Designing a minibinder against thiamine diphosphokinase from Prevotellaceae

Target sequence: MRELKNEYDVVILAAGDFPTNETAIHILRTAKHLIACDGAVEELLRMGIEPEVIVGDGDSVSTATKVKYQSIFHTIVEQEDNDLTKATKYALQYFALKGQPTFCFLGTTGKREDHTLGNIALLLHYYKCLNIVPTMVTNYGWFTVSQGKTTFASFPHQQVSVFQIGGKCLESEGLKWELYPFSELWQGTLNEAIEYSFTINSDSTYLVYQTHKPKEYGLE

Starting binder: ETTDFEFDSGDYKITARLYDDEEDDVVVLEVFIQKEDKRFKADFAYDPDEKNLTGRVSRFTKDGTLVIFTIIVKDFKNVTISTEKVKLKSR

Co-folded model of the target and the binder:
């Protein structure tokens, strides 16, 4: 059963909005391998958390931080990948990770919307092409990627969105609204879990978003 | 005052430039990496009193190999470079 874990092989903090929910903060404080992308390190350090590695172009890190933390700073000069991808590839190769490692991505949303959309879309690429199990945790929920038949841990009234284009089969059990092969991304939004799990089956890769909290149905 | 050092490592030409930045009160190590017609830059800042500087610059090759260049500066004059290749795990 797929569930939001509180421990991952690698945690990568990007320079979007800094996480504020308790699950994300716990993930940061207990990370086995923690990488900060360039300027993301500034807020992390203000919290008293030191990353194992700082990765990026070097352009968005203050001179003071570069001086103080030079021993853990790794500048990657590749211009084709964004900072998230640079950090992901660095971790895969430098830490000698085996099998299909689990990655948690934090700080990847909340600023420019085009960066947010790109980072979310990259989860599919990382799953398909880098052979990792990506999870992106935000202040409101988390994204996961799967393929084929998967059962997800849930709870009643958890808000659920499913994103996939171009599949021939997309079906589910345990969701309020039936899935179908979507032709437009919005069609998979605003779904809801009925019980403590739901199952999705598809012929291709799909992205699932699950909220931290249930939708509240007013009594007044 | 600036000092330039040049290195070759395989297909890469590497230039390390060292200078004092009095406005920010730091020593700056600028590293330029060139392969064919592409040139990349990274810089590092250090305490002016630090005598041993290390800068790590890396790049992914088209086949996904991570190439790591470690530039070591001793006494602001003796510059060496080491190169490490971390290949993608096959199978």
């Amino acid at each position: 059963m797929r569930e939001l874990k509180n421990e991952y092989d690698v945690v990568i903090l990007a320079a979007g909005d800094f996480p504020t929910n308790e699950t994300a903060i716990h993930i940061l404080r207990t990370a086995k391998h923690l990488i900060a992308c360039d300027g993301a390190v500034e807020e992390l350090l203000r919290m008293g958390i030191e990353p194992e590695v700082i990765v990026g172009d070097g352009d968005s890190v203050s001179t003071a931080t570069k001086v103080k933390y030079q021993s853990i700073f790794h500048t990657i000069v590749e211009q084709e990948d964004n900072d998230l991808t640079k950090a992901t590839k660095y971790a895969l190769q430098y830490f000698a990770l085996k099998g299909q490692p689990t990655f948690c991505f934090l700080g990847t949303t909340g600023k420019r919307e085009d960066h947010t959309l790109g980072n979310i879309a990259l989860l599919l690429h990382y799953y398909k092409c880098l052979n990792i199990v990506p999870t992106m945790v935000t202040n409101y929920g988390w994204f996961t990627v799967s393929q084929g038949k998967t059962t997800f841990a849930s709870f009643p009234h958890q808000q659920v969105s499913v994103f996939q284009i171009g599949g021939k089969c997309l079906e589910s059990e345990g969701l309020k609204w039936e899935l179908y092969p979507f032709s437009e991304l919005w069609q998979g939004t605003l779904n809801e879990a009925i019980e403590y799990s739901f199952t999705i089956n598809s012929d291709s890769t799909y992205l699932v978003y699950q909220t931290h909290k249930p939708k509240e149905y007013g009594l007044e | 005052e600036t000092t330039d050092f040049e290195f070759d490592s395989g297909d890469y030409k590497i230039t390390a430039r060292l200078y004092d930045d009095e406005e920010d009160d730091v020593v700056v190590l600028e590293v330029f990496i060139q392969k064919e017609d592409k040139r990349f830059k990274a810089d590092f800042a250090y305490d002016p009193d630090e005598k041993n500087l290390t800068g790590r610059v890396s790049r992914f090759t088209k086949d996904g190999t991570l190439v790591i260049f470690t530039i070591i500066v001793k006494d602001f004059k003796n510059v060496t470079i080491s190169t490490e290749k971390v290949k993608l795990k096959s199978r």

All structures and binding outcomes here are predictions from computer modelling, not measurements.

1. Problem: Is predicted binding to the target preserved in the binder's K87→P variant? Solution: Preserved and improved. In a binder loop, K87 has no lasting target contact, and P87 only grazes target Q93. Its binder neighbour V86, however, gains a backbone hydrogen bond to Q93, so proline may help by restraining the chain. This variant becomes the parent, the design on which further replacements are made.

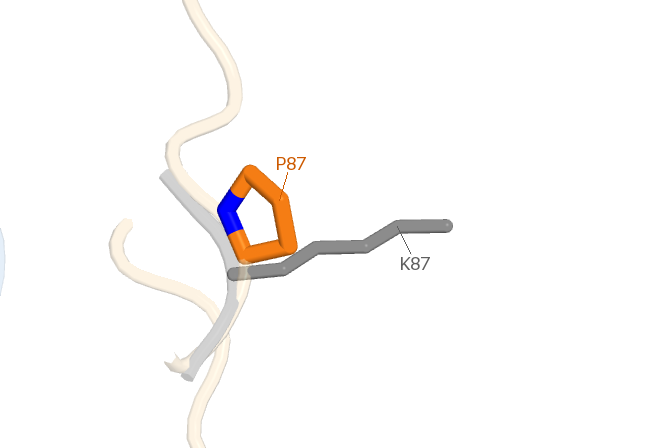
K87→P, with no target residue near enough to draw; close-ups show old side chains in gray, new ones in orange and target residues in blue. Dashes in these pictures mark polar contacts in a single prediction; only those that persist from model to model count as bonds in the text.

2. Problem: Does Y46→M strengthen predicted binding? Solution: Yes, it does. Y46, in the binder's fourth strand, rests against target Q70, whereas M46 just brushes target V67 and binder L53 now meets Q70. The slimmer, flexible methionine may let these surfaces settle together. This variant is the new parent.

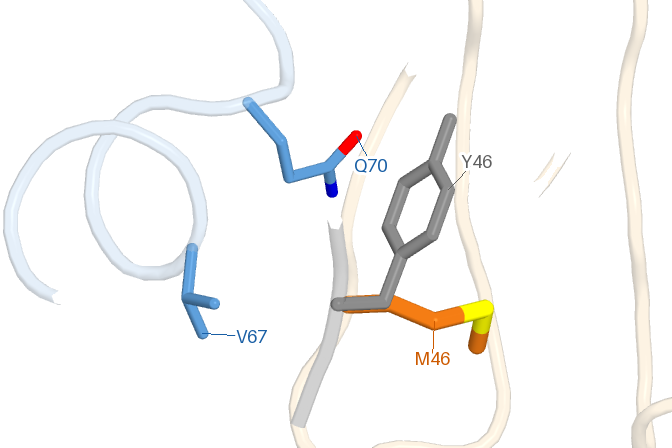
Y46→M with target V67 and Q70.

3. Problem: Is A45→Y tolerated without loss of predicted affinity? Solution: Yes, with affinity about unchanged. A45 skims target K66, V67 and Q70. The larger tyrosine lies against K66, and binder V26 reaches V67, but the added contact brings no clear benefit. The parent stays.

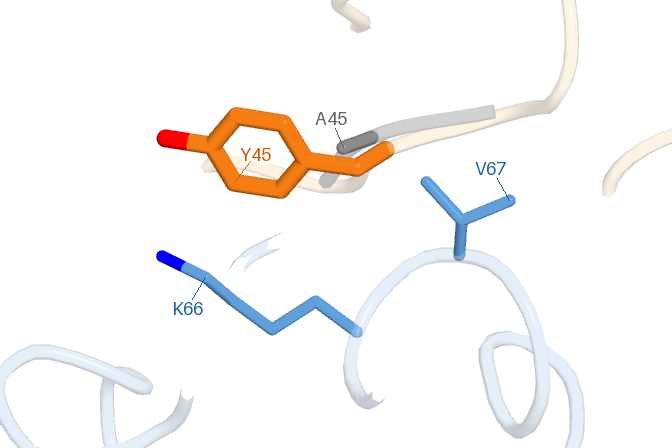
A45→Y with target K66 and V67.

4. Problem: Judge the R56→K/R59→H variant: does predicted binding drop? Solution: No, it holds steady. In the fifth strand, K56 loses arginine's hydrogen bond to the target S71 backbone but keeps the contact with target H74 and the backbone pairing with target T75. H59 sits more closely on target V77 than R59 does. Binder S58 and I68 gain contacts with H74, while L53 leaves target Q70. Gains and losses may cancel, and the parent stays.

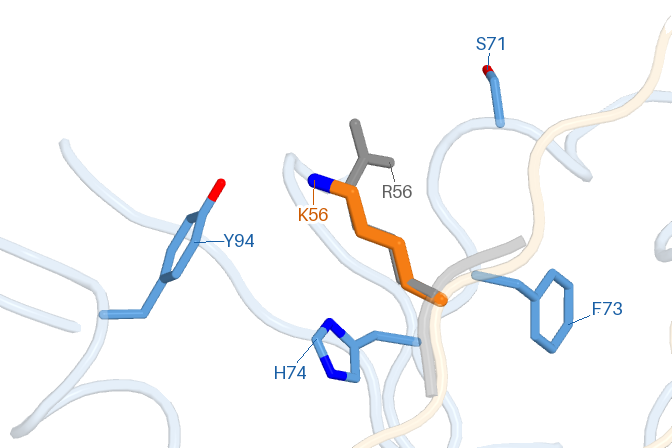
R56→K with target S71, F73, H74 and Y94.

5. Problem: How does predicted binding shift, if at all, with K41→E/V57→R/T65→R? Solution: It shifts sharply downward, and no reliable bound arrangement emerges. In the parent, V57 nestles against target V77, while K41 and T65 barely reach target V77 and Q93, respectively. A long, charged arginine plausibly disrupts the valine pairing, though any of the three replacements could contribute. The parent stays.

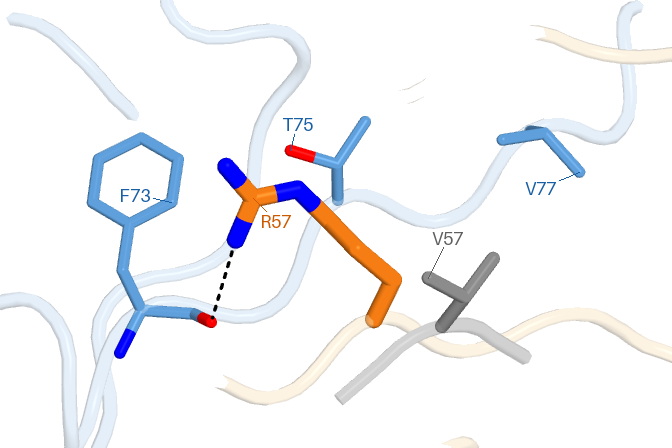
V57→R with target F73, T75 and V77.

6. Problem: Is predicted binding preserved in the A45→Y/K89→P variant? Solution: Preserved and improved. Y45 again meets target K66. In the binder's final loop, K89 hardly reaches target A96, but P89 sits against target L92. Binder F60 loses contact with target Q93, and binder R91 loses its hydrogen bond to the target L97 backbone. Since A45→Y alone changes little, the gain probably depends on proline, whose nonpolar ring suits leucine. Both replacements enter the parent.

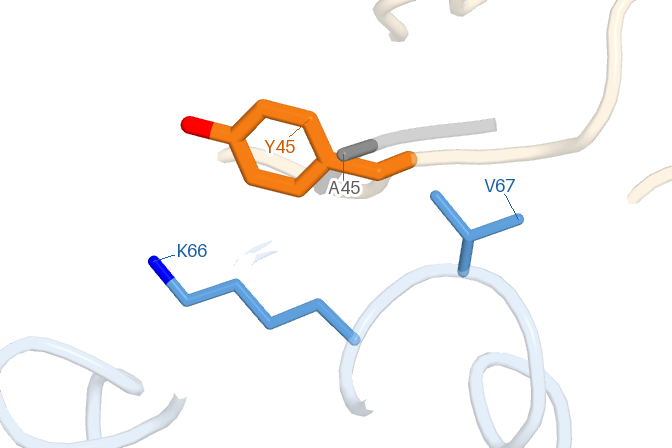
A45→Y with target K66 and V67.

7. Problem: Does F44→L/Y45→L/F60→I strengthen predicted binding? Solution: No, binding gets much weaker. L44 trades faint contacts with target F73 and T75 for Q70. L45 adds target T63, V67 and a backbone hydrogen bond to Q70. But where F60 spans target I76, Q79, K89 and Y90, I60 keeps only K89. Losing the broad aromatic ring may outweigh the gains, although it is not tested alone here. The parent stays.

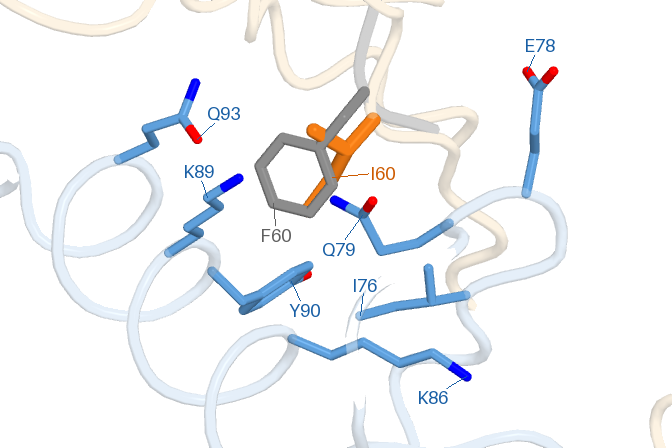
F60→I with target residues including I76, Q79, K89 and Y90.

8. Problem: Is F40→Y/V57→A/G64→L tolerated without loss of predicted affinity? Solution: No, much affinity is lost. Y40 keeps target V77 but loses E78, and L64 retains glycine's backbone hydrogen bond to target Q93. A57 only grazes V77, where valine fits closely. Its missing methyl groups could explain the loss, as could strain from replacing a flexible glycine. The parent stays.

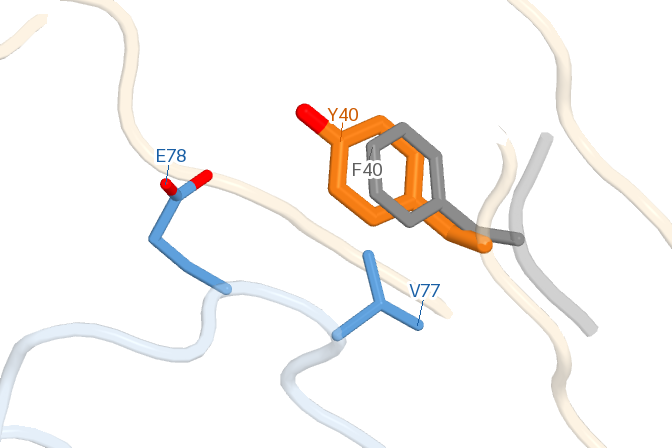
F40→Y with target V77 and E78.

9. Problem: Judge the F60→Y/T65→Q variant: does predicted binding drop? Solution: Yes, it drops steeply. Y60 keeps target I76 and K89 and forms a hydrogen bond to the target Y90 backbone, but loses phenylalanine's close fit against Q79 and Y90. Binder P89 also leaves target L92. Position 65 stays marginal to target Q93, so the added hydroxyl, which may displace the ring, is the likelier cause. The parent stays.

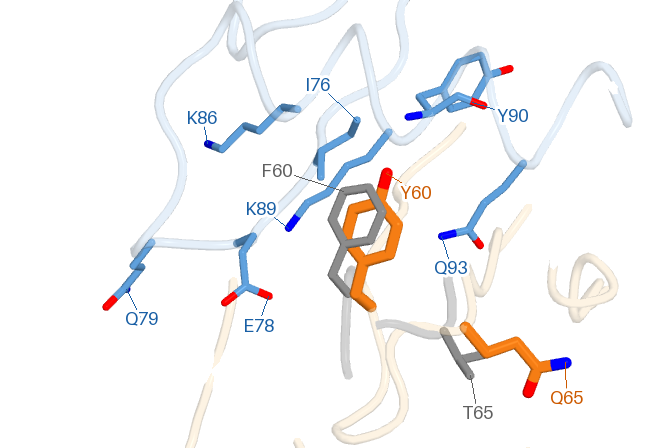
F60→Y/T65→Q with target residues including I76, K89, Y90 and Q93.

10. Problem: How does predicted binding shift with Y45→N/V57→F/R91→Q? Solution: It shifts far downward. N45 still meets target K66, but F57 contacts target T75 instead of V77, and Q91 gives up arginine's contact with target N131. Binder F60 and P89 lose target Y90 and L92, respectively. An oversized ring at 57 may unseat the interface, though the three effects cannot be separated. The parent stays.

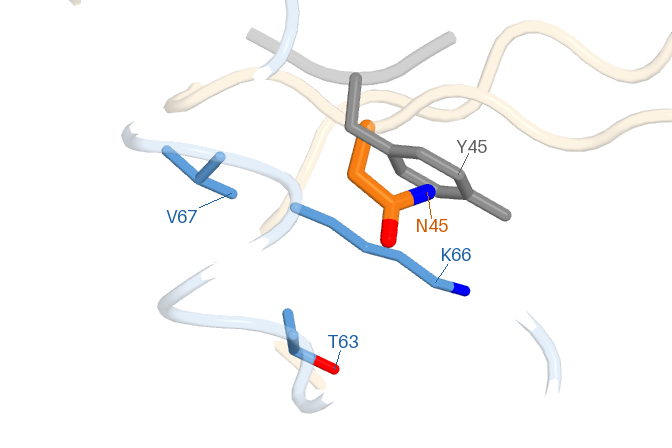
Y45→N with target T63, K66 and V67.

11. Problem: Is predicted binding preserved in the D8→T/F40→Y/I68→M variant? Solution: Preserved and improved. Position 8 has no lasting target contact either way, and Y40 again keeps target V77 while losing E78. In the sixth strand, I68 scarcely reaches target Y94, whereas the longer M68 lies against it. Methionine suits aromatic rings, making this a plausible but unproven source of the gain. All three replacements enter the parent.

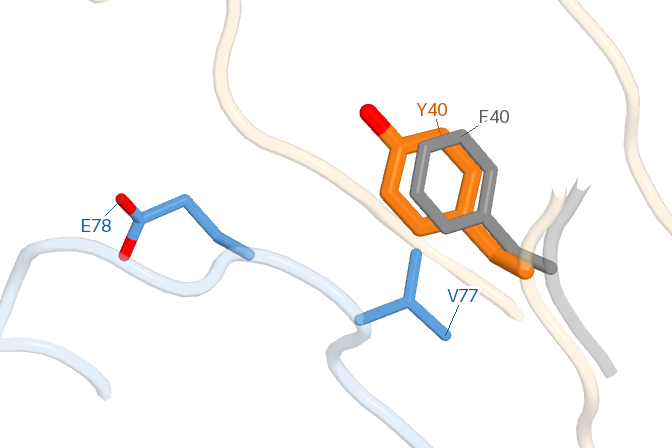
F40→Y with target V77 and E78.

12. Problem: Does D4→T/K41→H/G55→N strengthen predicted binding? Solution: No, binding gets weaker. Position 4 remains off the interface, and 41 still skims target V77. N55 makes a hydrogen bond to target Q70, which glycine only brushes, and binder M46 also gains Q70. These contacts do not explain the loss. The parent stays.

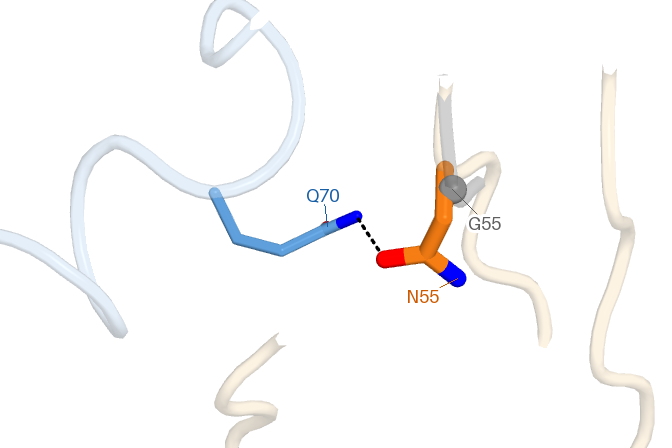
G55→N with target Q70.

13. Problem: Is T65→D/T80→E/S90→T tolerated without loss of predicted affinity? Solution: No, affinity falls. Position 65 grazes target Q93 before and after, and neither 80 nor 90 engages the target. The contacts offer no explanation, though exchanging two strand-favoring threonines for acidic residues might unsettle the binder's sheet. The parent stays.

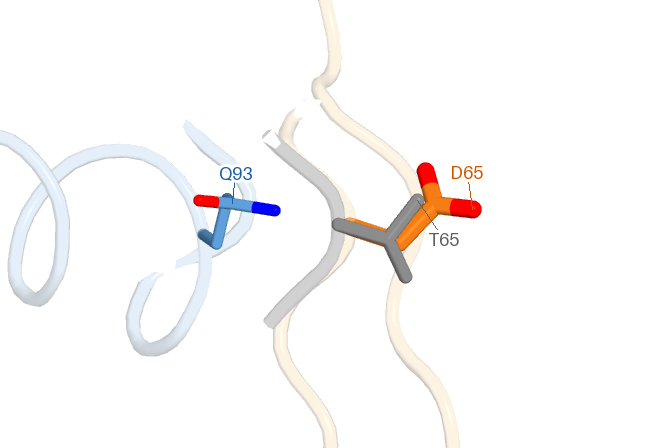
T65→D with target Q93.

14. Problem: Judge the V57→S variant: does predicted binding drop? Solution: Yes, drastically, leaving no dependable model of the complex. This lone replacement swaps the nonpolar partner of target V77 for a small, polar side chain. Together with the arginine, alanine and phenylalanine variants, it suggests that valine's size, oily surface and preference for strands suit this position. The parent stays.

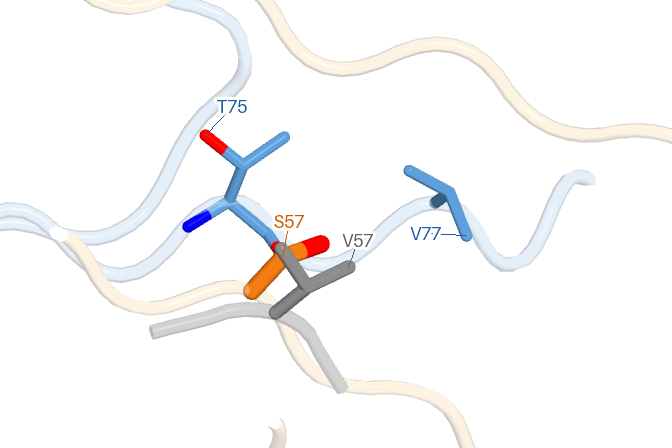
V57→S with target T75 and V77.

15. Problem: How does predicted binding shift with D37→G/L53→P/P89→R? Solution: It shifts downward. R89 keeps target L92, adds L97 and forms hydrogen bonds to the target backbone at L97 and G99. Position 37 stays off the interface, while P53 loosens leucine's contact with target Q70. Proline lacks a backbone NH and may distort the fifth strand, outweighing the new bonds, but no replacement is isolated. The parent stays.

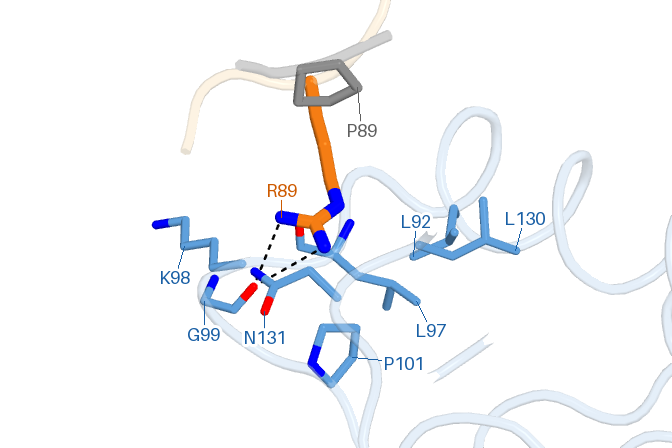
P89→R, with the old binder overlaid on the new pose, near target L92, L97 and G99.

16. Problem: Is predicted binding preserved in the L88→D variant? Solution: Yes, essentially preserved. L88 leans on target Q93 and L130, while D88 merely grazes Q93. Binder P87 gains a backbone hydrogen bond to Q93 and binder P89 moves against it, so the loop appears able to compensate. The parent stays.

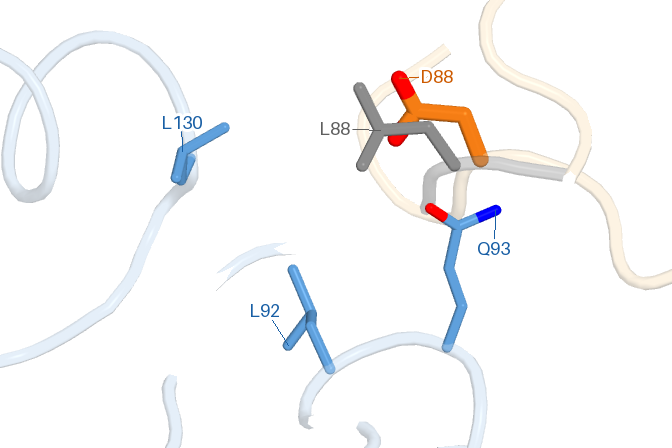
L88→D with target L92, Q93 and L130.

17. Problem: Does F60→A strengthen predicted binding? Solution: No, binding gets far weaker. F60 bridges target I76, E78, K89 and Y90, but alanine keeps only E78, and binder L66 also loses Y90. Small gains at target T63, T75 and V77 do not compensate. This single replacement supports an anchoring role for the ring. The parent stays.

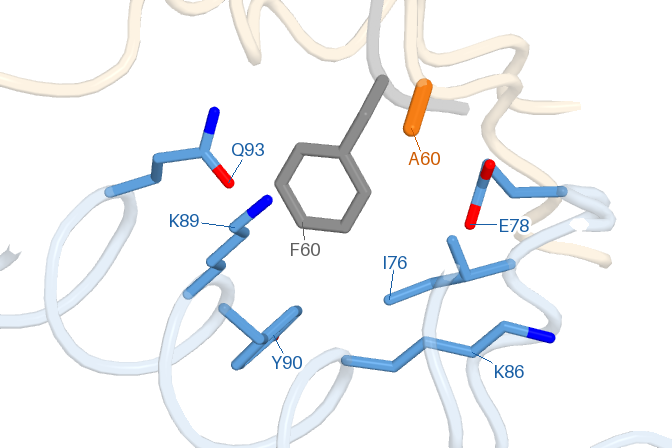
F60→A with target residues including I76, E78, K89 and Y90.

The best design is variant 11, carrying D8→T/F40→Y/A45→Y/Y46→M/I68→M/K87→P/K89→P. It is predicted to bind far better than the starting binder, with a confidently modelled interface.

Final binder: ETTDFEFTSGDYKITARLYDDEEDDVVVLEVFIQKEDKRYKADFYMDPDEKNLTGRVSRFTKDGTLVMFTIIVKDFKNVTISTEKVPLPSR

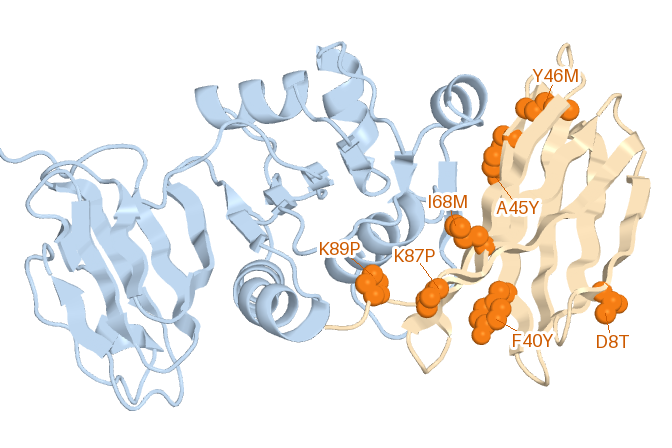
The final complex, with the target pale blue, the binder pale orange and side chains that differ from the start as orange spheres.

The predictions favor a binder that pairs its fifth strand with the target, through backbone hydrogen bonds from R56 and S58 to target T75 and V77. Two side chains stand out: a compact, nonpolar valine at 57 against target V77, and phenylalanine at 60 bridging target I76 and the helix bearing K89 and Y90. Every variant that alters either has much weaker predicted binding.

Along that helix, the favored design places binder L66 against target Y90 and Q93, M68 against Y94 and P89 against L92, with backbone hydrogen bonds from binder G64 and V86 to Q93. Proline at binder position 87 and methionine at 46 each improve predicted binding on their own, while positions 45 and 88 look more forgiving. The predictions argue against smaller, bulkier or polar side chains at 57, against shrinking or hydroxylating the ring at 60, and against assuming that an extra hydrogen bond repays lost nonpolar contact.